# A helical minibinder against a RusA family endodeoxyribonuclease

We started from a 63-residue minibinder that laid its second and third helices against a RusA family crossover junction endodeoxyribonuclease from Clostridioides mangenotii.

The target sequence: MKVEFTIPGECVSKDRPRFNNGHARTTDKTRYFEQSIKYLYGKRHYFEGLIIVSIDIYSKKPKNPSYIRPTKKDIDNMVKAVLDGLNGKAFKDDRYICELHASKHYSNDPRVEVTIEDLI

The starting binder: SREELLRAKREIMERYLREADDPDEAALKYLMEAGRRVEESGEEGGEELVYEVYREYRRRVDQ

Structure prediction before any mutation:
């Protein structure tokens, strides 16, 4: 089974949780992003067993980029936010991901493209 | 109808844009609520319309 799934917009980065004077703004964006993924995934296939996941992240190109690829957010933190959004909705737990591929790119259409596929 | 569903989704986006200090947060709230309504109603083609309204907004903001 294979699911291709697009999340519109800029990917949110999963930051380390912090409690700063009830400054919930950054935490709220992460929560909204993860919840939006769950709802947008909707009634797509629920994967049971070992899976392969690909996450391709497209960010808005700045006016004068220093590099041909994005560098402002750590890809592992972005992937973590995407996987936390899918966890319990697309699959039971991310421990069943046996292969994980991720990339960052610039685009005029910011989005995250996710592919989930049975290993066998 | 398609036009009625689009209008409903545009209204959600505009509401969150009015309420939020941060347009990026408004867009995330829009995706969450509009996505929820599509999943709950089971409306055919509703996901495509969620994305279409989001992209209309992005084109306005990214100018």
């Amino acid at each position: 089974m294979k699911v291709e799934f697009t999340i519109p917009g800029e990917c949110v980065s999963k930051d380390r949780p912090r409690f700063n004077n009830g400054h919930a703004r950054t935490t709220d964006k992460t929560r909204y992003f993860e919840q939006s993924i769950k709802y947008l995934y909707g009634k797509r296939h629920y994967f049971e067993g070992l899976i392969i996941v690909s996450i391709d992240i497209y960010s808005k190109k700045p006016k004068n980029p220093s590099y041909i690829r994005p560098t402002k957010k750590d890809i592992d933190n972005m992937v973590k936010a995407v996987l936390d959004g899918l966890n319990g909705k697309a699959f039971k737990d991310d421990r069943y991901i046996c292969e994980l591929h991720a990339s960052k790119h610039y685009s005029n259409d910011p989005r995250v493209e996710v592919t989930i596929e049975d290993l066998i | 109808s398609r036009e009625e569903l689009l209008r409903a989704k545009r209204e959600i986006m505009e509401r969150y844009l009015r309420e939020a200090d941060d347009p990026d947060e408004a867009a995330l709230k829009y995706l969450m609520e509009a996505g929820r309504r599509v999943e709950e109603s089971g409306e055919e083609g509703g996901e495509e319309l969620v994305y279409e309204v989001y992209r209309e907004y992005r084109r306005r903001v990214d100018q």

The binder's second helix ran along the target helix bearing Tyr32, Phe33, Tyr39 and Leu40, while its third covered the strand at Thr6 and Pro8. Salt bridges bordered this largely nonpolar patch. However plausible they look, all the structures and binding effects here were computed, not measured.

Each design was built on the best one so far, which we call the baseline, and compared with it. Replacements always refer to the binder.

## Along the target helix

The first design combined K29F, R36K and E47Q, and predicted affinity declined. Binder positions 29 and 36 still touched the target's Tyr32 and Tyr39, respectively. Gln47 gave up a salt bridge to the target's Arg44 for hydrogen bonds to the backbone of Tyr39 and Leu40. Elsewhere, the binder's Arg55 lost its salt bridge to Asp109. We could not assign the decline to one replacement.

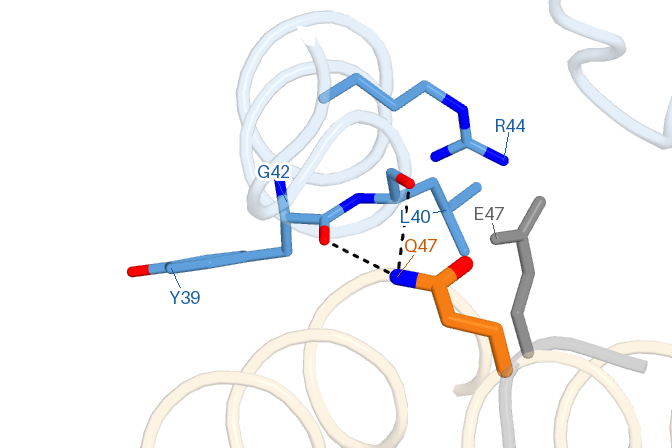
E47Q near the target's Tyr39, Leu40, Gly42 and Arg44, with the old side chain gray, the new one orange and target residues blue. Dashes in these pictures mark polar contacts in a single prediction; some don't hold up in repeat predictions, and the text doesn't count them.

D22Y, L31H and E47V together scored far worse than the baseline in the prediction. No reliable pose emerged, so we could only infer a cause. The design removed the acids paired with the target's Lys29 and Arg44, and put a polar ring where leucine had covered the target's Pro8.

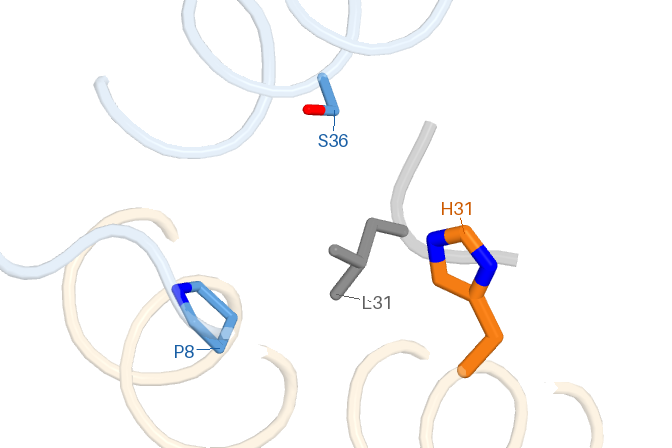
L31H beside the target's Pro8 and Ser36, with the variant laid onto the earlier pose.

The set G35A, R36K and E47Q was predicted to outperform the baseline. Gly35 had only grazed the target's Tyr39 and Leu40, whereas alanine rested against both. Lys36 stayed on Tyr39, and Gln47 lay against Leu40, hydrogen bonding to its backbone and to Arg44.

This design differed from the first only in having G35A instead of K29F. Alanine plausibly filled a small gap and steadied the helix, though leaving out the phenylalanine may also have mattered. All three replacements went into the new baseline.

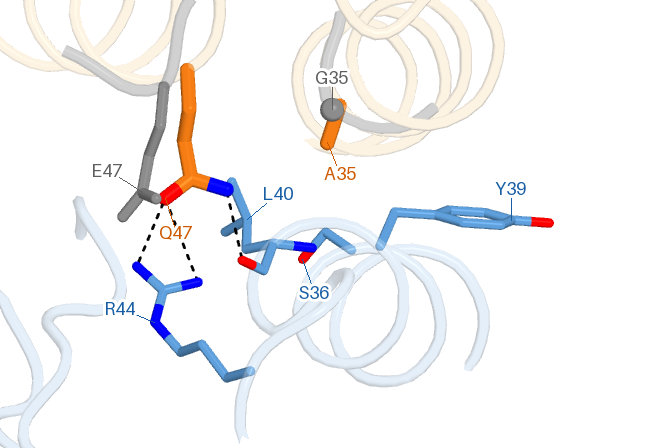
E47Q and G35A with the target's Ser36, Tyr39, Leu40 and Arg44.

Given D22N, E25V and L28A, the binder was expected to bind less readily. Asn22 lost the salt bridge to the target's Lys29, and Val25 made no lasting contact where glutamate had met Asp28, Lys29 and Tyr32. Ala28 kept the target's Tyr32 but no longer reached Lys29 or Phe33. The shorter or uncharged side chains apparently loosened this end of the interface.

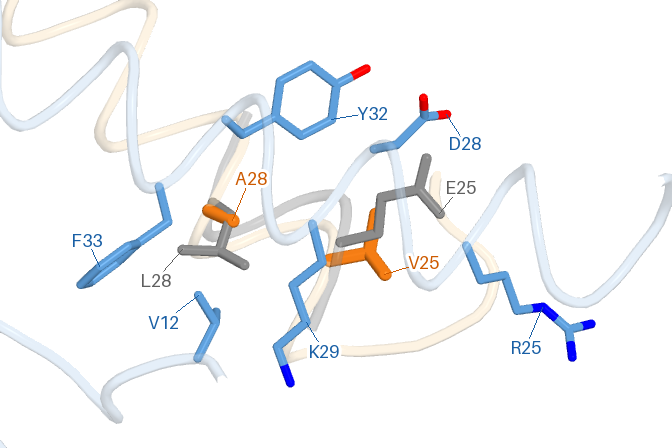
E25V and L28A facing the target's Asp28, Lys29, Tyr32 and Phe33.

According to the prediction, M32H, Q47I and R55Q made the binder far worse at holding the target. Flexible Met32 had stretched across the target's Tyr32, Gln35, Ser36 and Tyr39, but histidine reached only Tyr32 and Gln35. Ile47 touched the target's Tyr39 and Leu40 without glutamine's hydrogen bonds, and Gln55 moved from Asp109 to Pro8. New hydrogen bonds from the binder's Tyr51 to Ser36 evidently did not compensate.

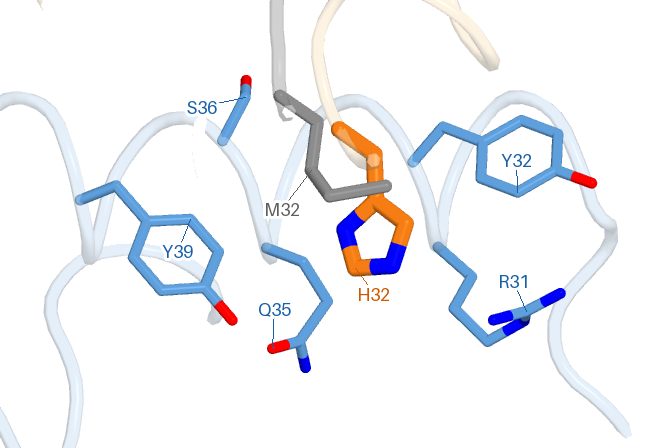
M32H among the target's Tyr32, Gln35, Ser36 and Tyr39.

With L28Y, Q47L and R55G in place, modelled engagement was far poorer than the baseline's, and the binder's position was uncertain. Tyrosine may have been too bulky for leucine's place beside the target's Tyr32 and Phe33. The other replacements removed the groups that had bonded to the target's Leu40 backbone, Arg44 and Asp109.

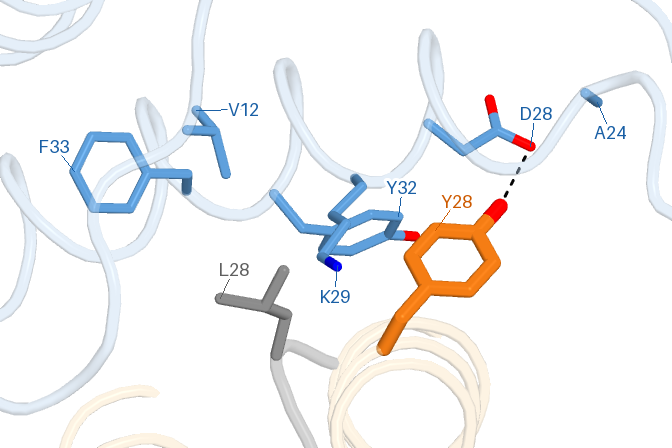
L28Y near the target's Val12, Lys29, Tyr32 and Phe33.

## The charged rim and the patch it surrounds

For E25A, K36E and E39D, predicted affinity fell steeply. Ala25 and Glu36 made no stable contact, leaving their former places by the target's Tyr32 and Tyr39. The shorter Asp39 paired with the target's Lys43 instead of Lys89. The pose shifted, with the binder's Leu28 sliding from Lys29 and Phe33 toward Gln35 and Tyr39, which suggested that these edge residues helped align the helices.

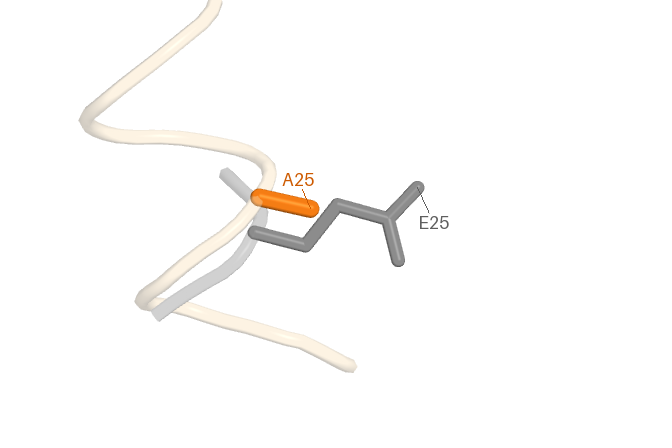
E25A, with the old binder laid onto the new pose and no target residue close enough to draw.

E25A, L31M and A35D also compared very poorly with the baseline in the calculation, which gave no trustworthy pose. Aspartate put a charge where alanine had nestled against the target's Tyr39 and Leu40, and burying a charge is usually costly. The design also shortened binder position 25 and changed the shape of the side chain over the target's Pro8.

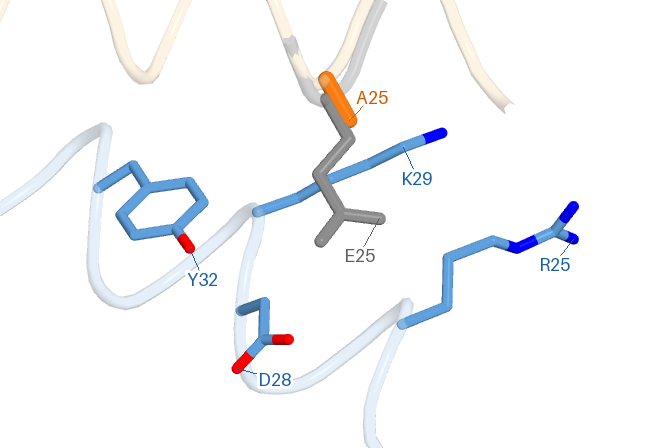
E25A near the target's Arg25, Asp28, Lys29 and Tyr32, with the variant laid onto the earlier pose.

L28Q, K36A and Y51G were predicted to underperform the baseline by a wide margin. Polar Gln28 only brushed the target's Lys29, Tyr32 and Phe33, where leucine had sat closely. Gly51 lacked the ring that had covered the target's Thr6, Pro8 and Leu40, along with its hydrogen bond to the Thr6 backbone. Ala36 still reached Tyr39, so the other two replacements seemed likelier causes.

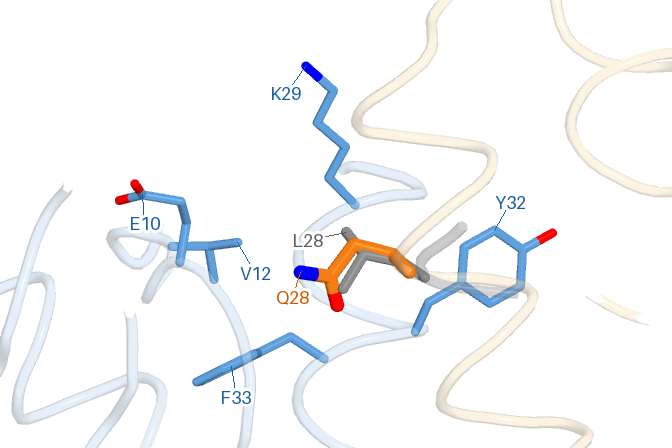
L28Q with the target's Glu10, Val12, Lys29, Tyr32 and Phe33.

Carrying D22R, E25Q and Q47L, the binder was expected to bind much less readily. The model settled on no dependable arrangement. Arginine may have repelled the target's Lys29, which aspartate had attracted, and Leu47 could not supply glutamine's hydrogen bonds. Any benefit from removing the negative charge near the target's Asp28 was hidden.

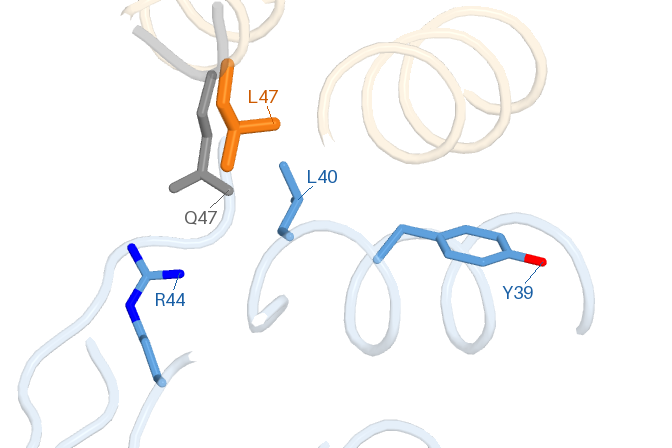
Q47L by the target's Tyr39, Leu40 and Arg44, with the variant laid onto the earlier pose.

## The target strand and its neighbors

The prediction for D22L, E25Q and Y51W was a far weaker hold on the target, again with an unresolved pose. Leucine could not form the salt bridge to the target's Lys29. Tryptophan offered a larger ring, but perhaps could not fit among the target's Thr6, Pro8 and Leu40 or reproduce tyrosine's hydrogen bond.

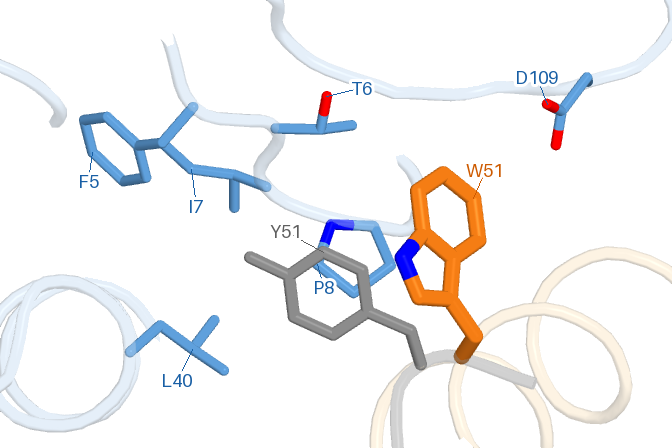
Y51W near the target's Thr6, Pro8 and Leu40, with the variant laid onto the earlier pose.

Once E25W, K29Y and L31E were in place, computed engagement was much worse than the baseline's. Without a credible pose, we had only chemistry to go on. Two large rings may have crowded the target's Tyr32, while glutamate brought a charge into leucine's place against the target's nonpolar Pro8.

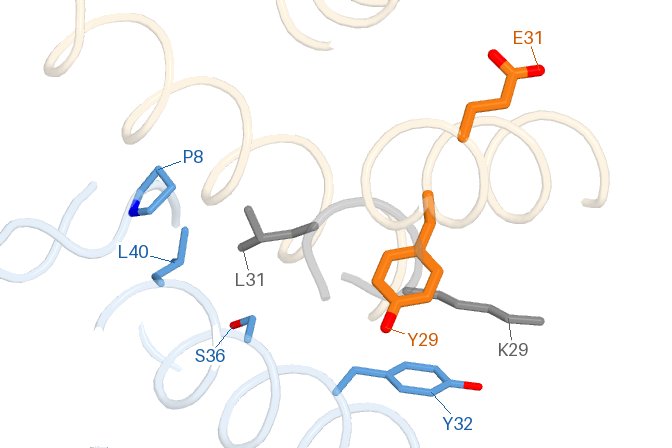
L31E and K29Y with the target's Pro8, Tyr32, Ser36 and Leu40, the variant laid onto the earlier pose.

L31A, A35G and Y51F brought a large drop in predicted affinity. Ala31 lost the target's Pro8 and hardly reached Ser36, and Gly35 again only skimmed Tyr39 and Leu40. Phe51 stayed against the target's Thr6 and Pro8, but lost Leu40 and, having no hydroxyl, the backbone hydrogen bond. Every replacement removed atoms around Leu40, probably leaving that region underfilled.

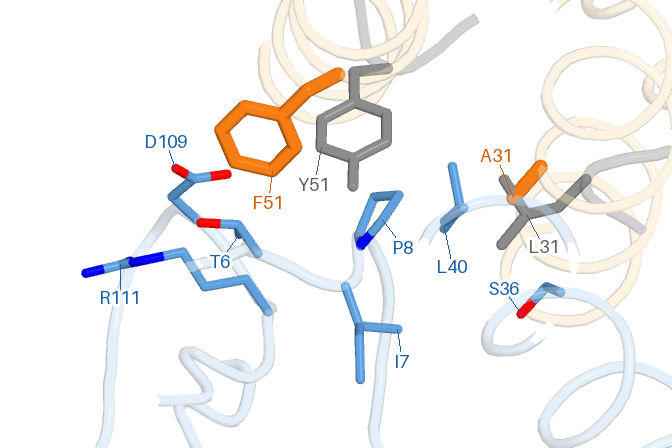
Y51F and L31A around the target's Thr6, Pro8, Ser36 and Leu40.

## Around the binder's third helix

G45N, R60E and V61I came out better than the baseline in the prediction. None of these positions, one in a loop and two in the third helix, contacted the target consistently before or after. The binder's Glu25 stopped pressing against the target's Asp28, although the charges stayed close. The contacts did not explain the gain, which might have reflected the binder's own fold or charge. We carried all three forward as the new baseline.

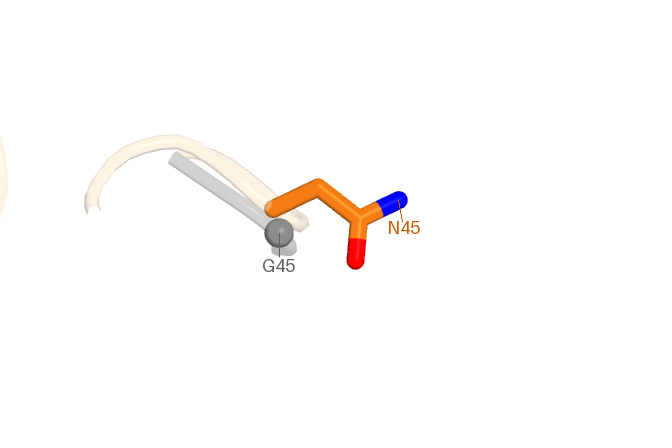
G45N, with no target residue close enough to draw.

The combination M32F, E39F and Y51H fell far short of this baseline in predicted binding. Phe32 retained much of methionine's footprint, though it now met the target's Ser36 through a backbone hydrogen bond. Phe39 still lay against the target's Tyr39 and Gly42 but could not pair with Lys89. His51 lost the target's Leu40 and the hydrogen bond to Thr6. Rings alone apparently could not replace those specific interactions.

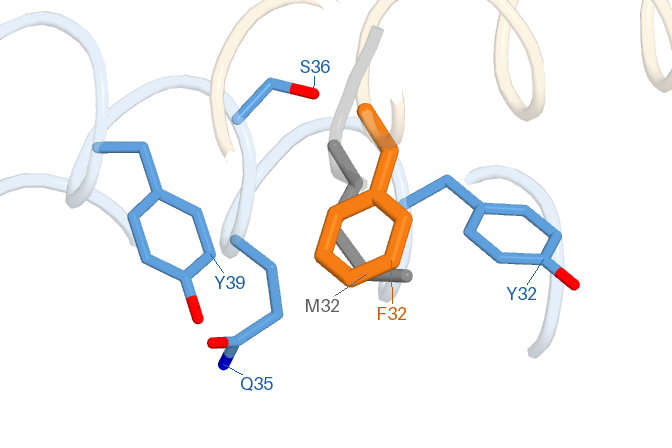
M32F against the target's Tyr32, Gln35, Ser36 and Tyr39.

With A8L, K29F and Y51E, the binder was expected to bind far less readily. Binder position 8 stayed clear of the target, and Phe29 touched Tyr32 as lysine had. Glu51 kept only the target's Pro8, while the binder's Gln47 abandoned Leu40 for the Thr6 backbone. Losing the tyrosine was the most visible explanation, although K29F had also appeared in an earlier design with weaker predicted binding.

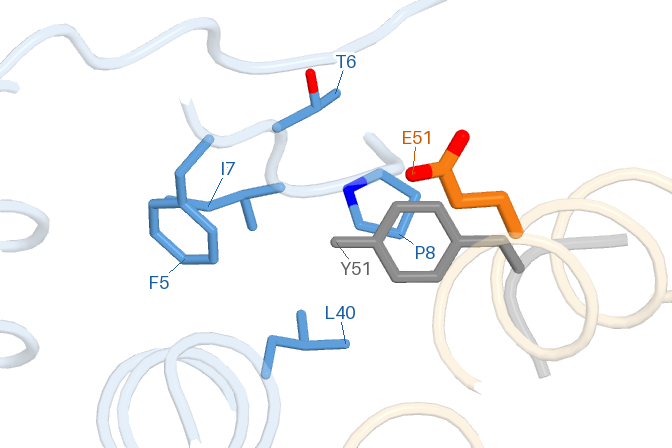
Y51E beside the target's Thr6, Ile7, Pro8 and Leu40.

## The second helix around the target's Tyr32

By the prediction, D22E, L31T and M32L left the binder much worse at holding the target. These replacements looked mild, yet the binder could not be placed with confidence. Threonine is smaller and more polar than the leucine that had joined the target's Pro8, Ser36 and Leu40. Branched Leu32 may have lacked methionine's reach, and Glu22 kept its charge but lengthened the side chain facing the target's Lys29.

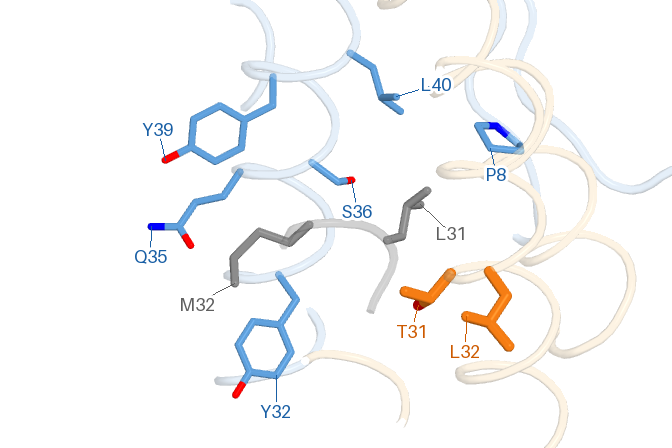
L31T and M32L with the target's Pro8, Tyr32, Ser36, Tyr39 and Leu40, the variant laid onto the earlier pose.

With E25K, K29L and R55L, the target was engaged far less well in the model than by the baseline. Lys25 and Leu29 both still touched the target's Tyr32, but Lys25 lost contact with the target's Lys29, perhaps through repulsion. Leu55 could not sustain the salt bridge to Asp109, and the binder's Met32 came away from Ser36. Reversing the charge near the target's Asp28 did not rescue this combination.

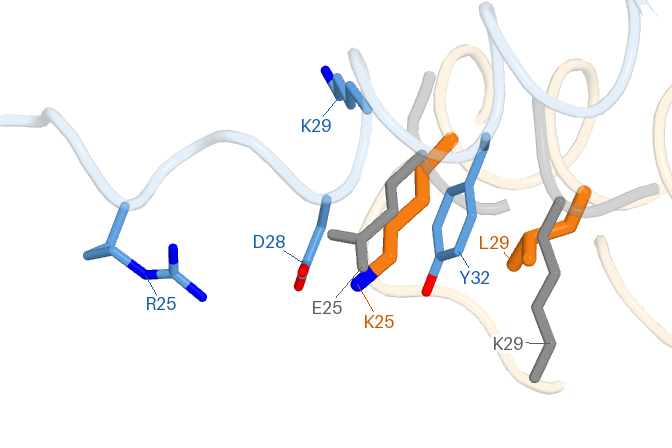
E25K and K29L near the target's Arg25, Asp28, Lys29 and Tyr32.

## What this surface asked of a binder

The best design carried G35A, R36K, G45N, E47Q, R60E and V61I. Its interface was modelled with confidence, and its predicted binding was far better than that of the starting design.

Its sequence: SREELLRAKREIMERYLREADDPDEAALKYLMEAAKRVEESGEENGQELVYEVYREYRREIDQ

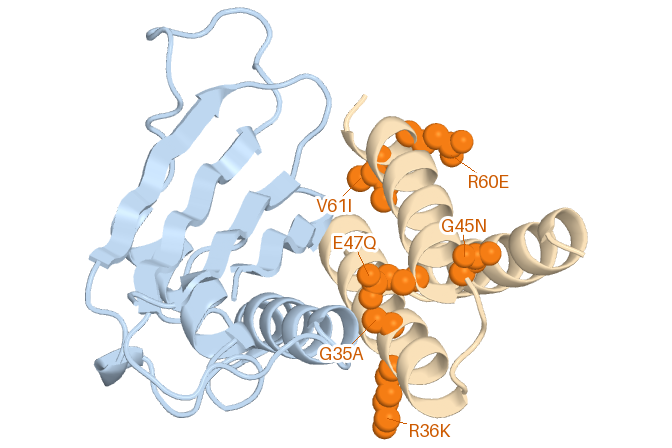
The whole final complex, with the target pale blue, the binder pale orange and the side chains that differ from the start as orange spheres.

Because replacements came in groups, the lessons for individual positions remained inferences. The predictions favored a closely fitted nonpolar center: binder Leu28 against the target's Tyr32 and Phe33, Leu31 over Pro8 and Leu40, flexible Met32 along the target helix, and small Ala35 against Tyr39 and Leu40. At binder position 51 they favored tyrosine, which offered both a ring and a hydrogen bond to the target's Thr6 backbone.

Around that center, they favored binder Asp22, Glu39 and Arg55, paired with the target's Lys29, Lys89 and Asp109, respectively. Long polar side chains at binder positions 25, 29 and 36 flanked the target's tyrosines, and Gln47 hydrogen bonded to the target's Leu40 backbone and Arg44.

The predictions argued against shrinking the central side chains, swapping them for new rings or charges, or stripping polar partners from the rim. They also suggested that positions away from the interface were worth exploring.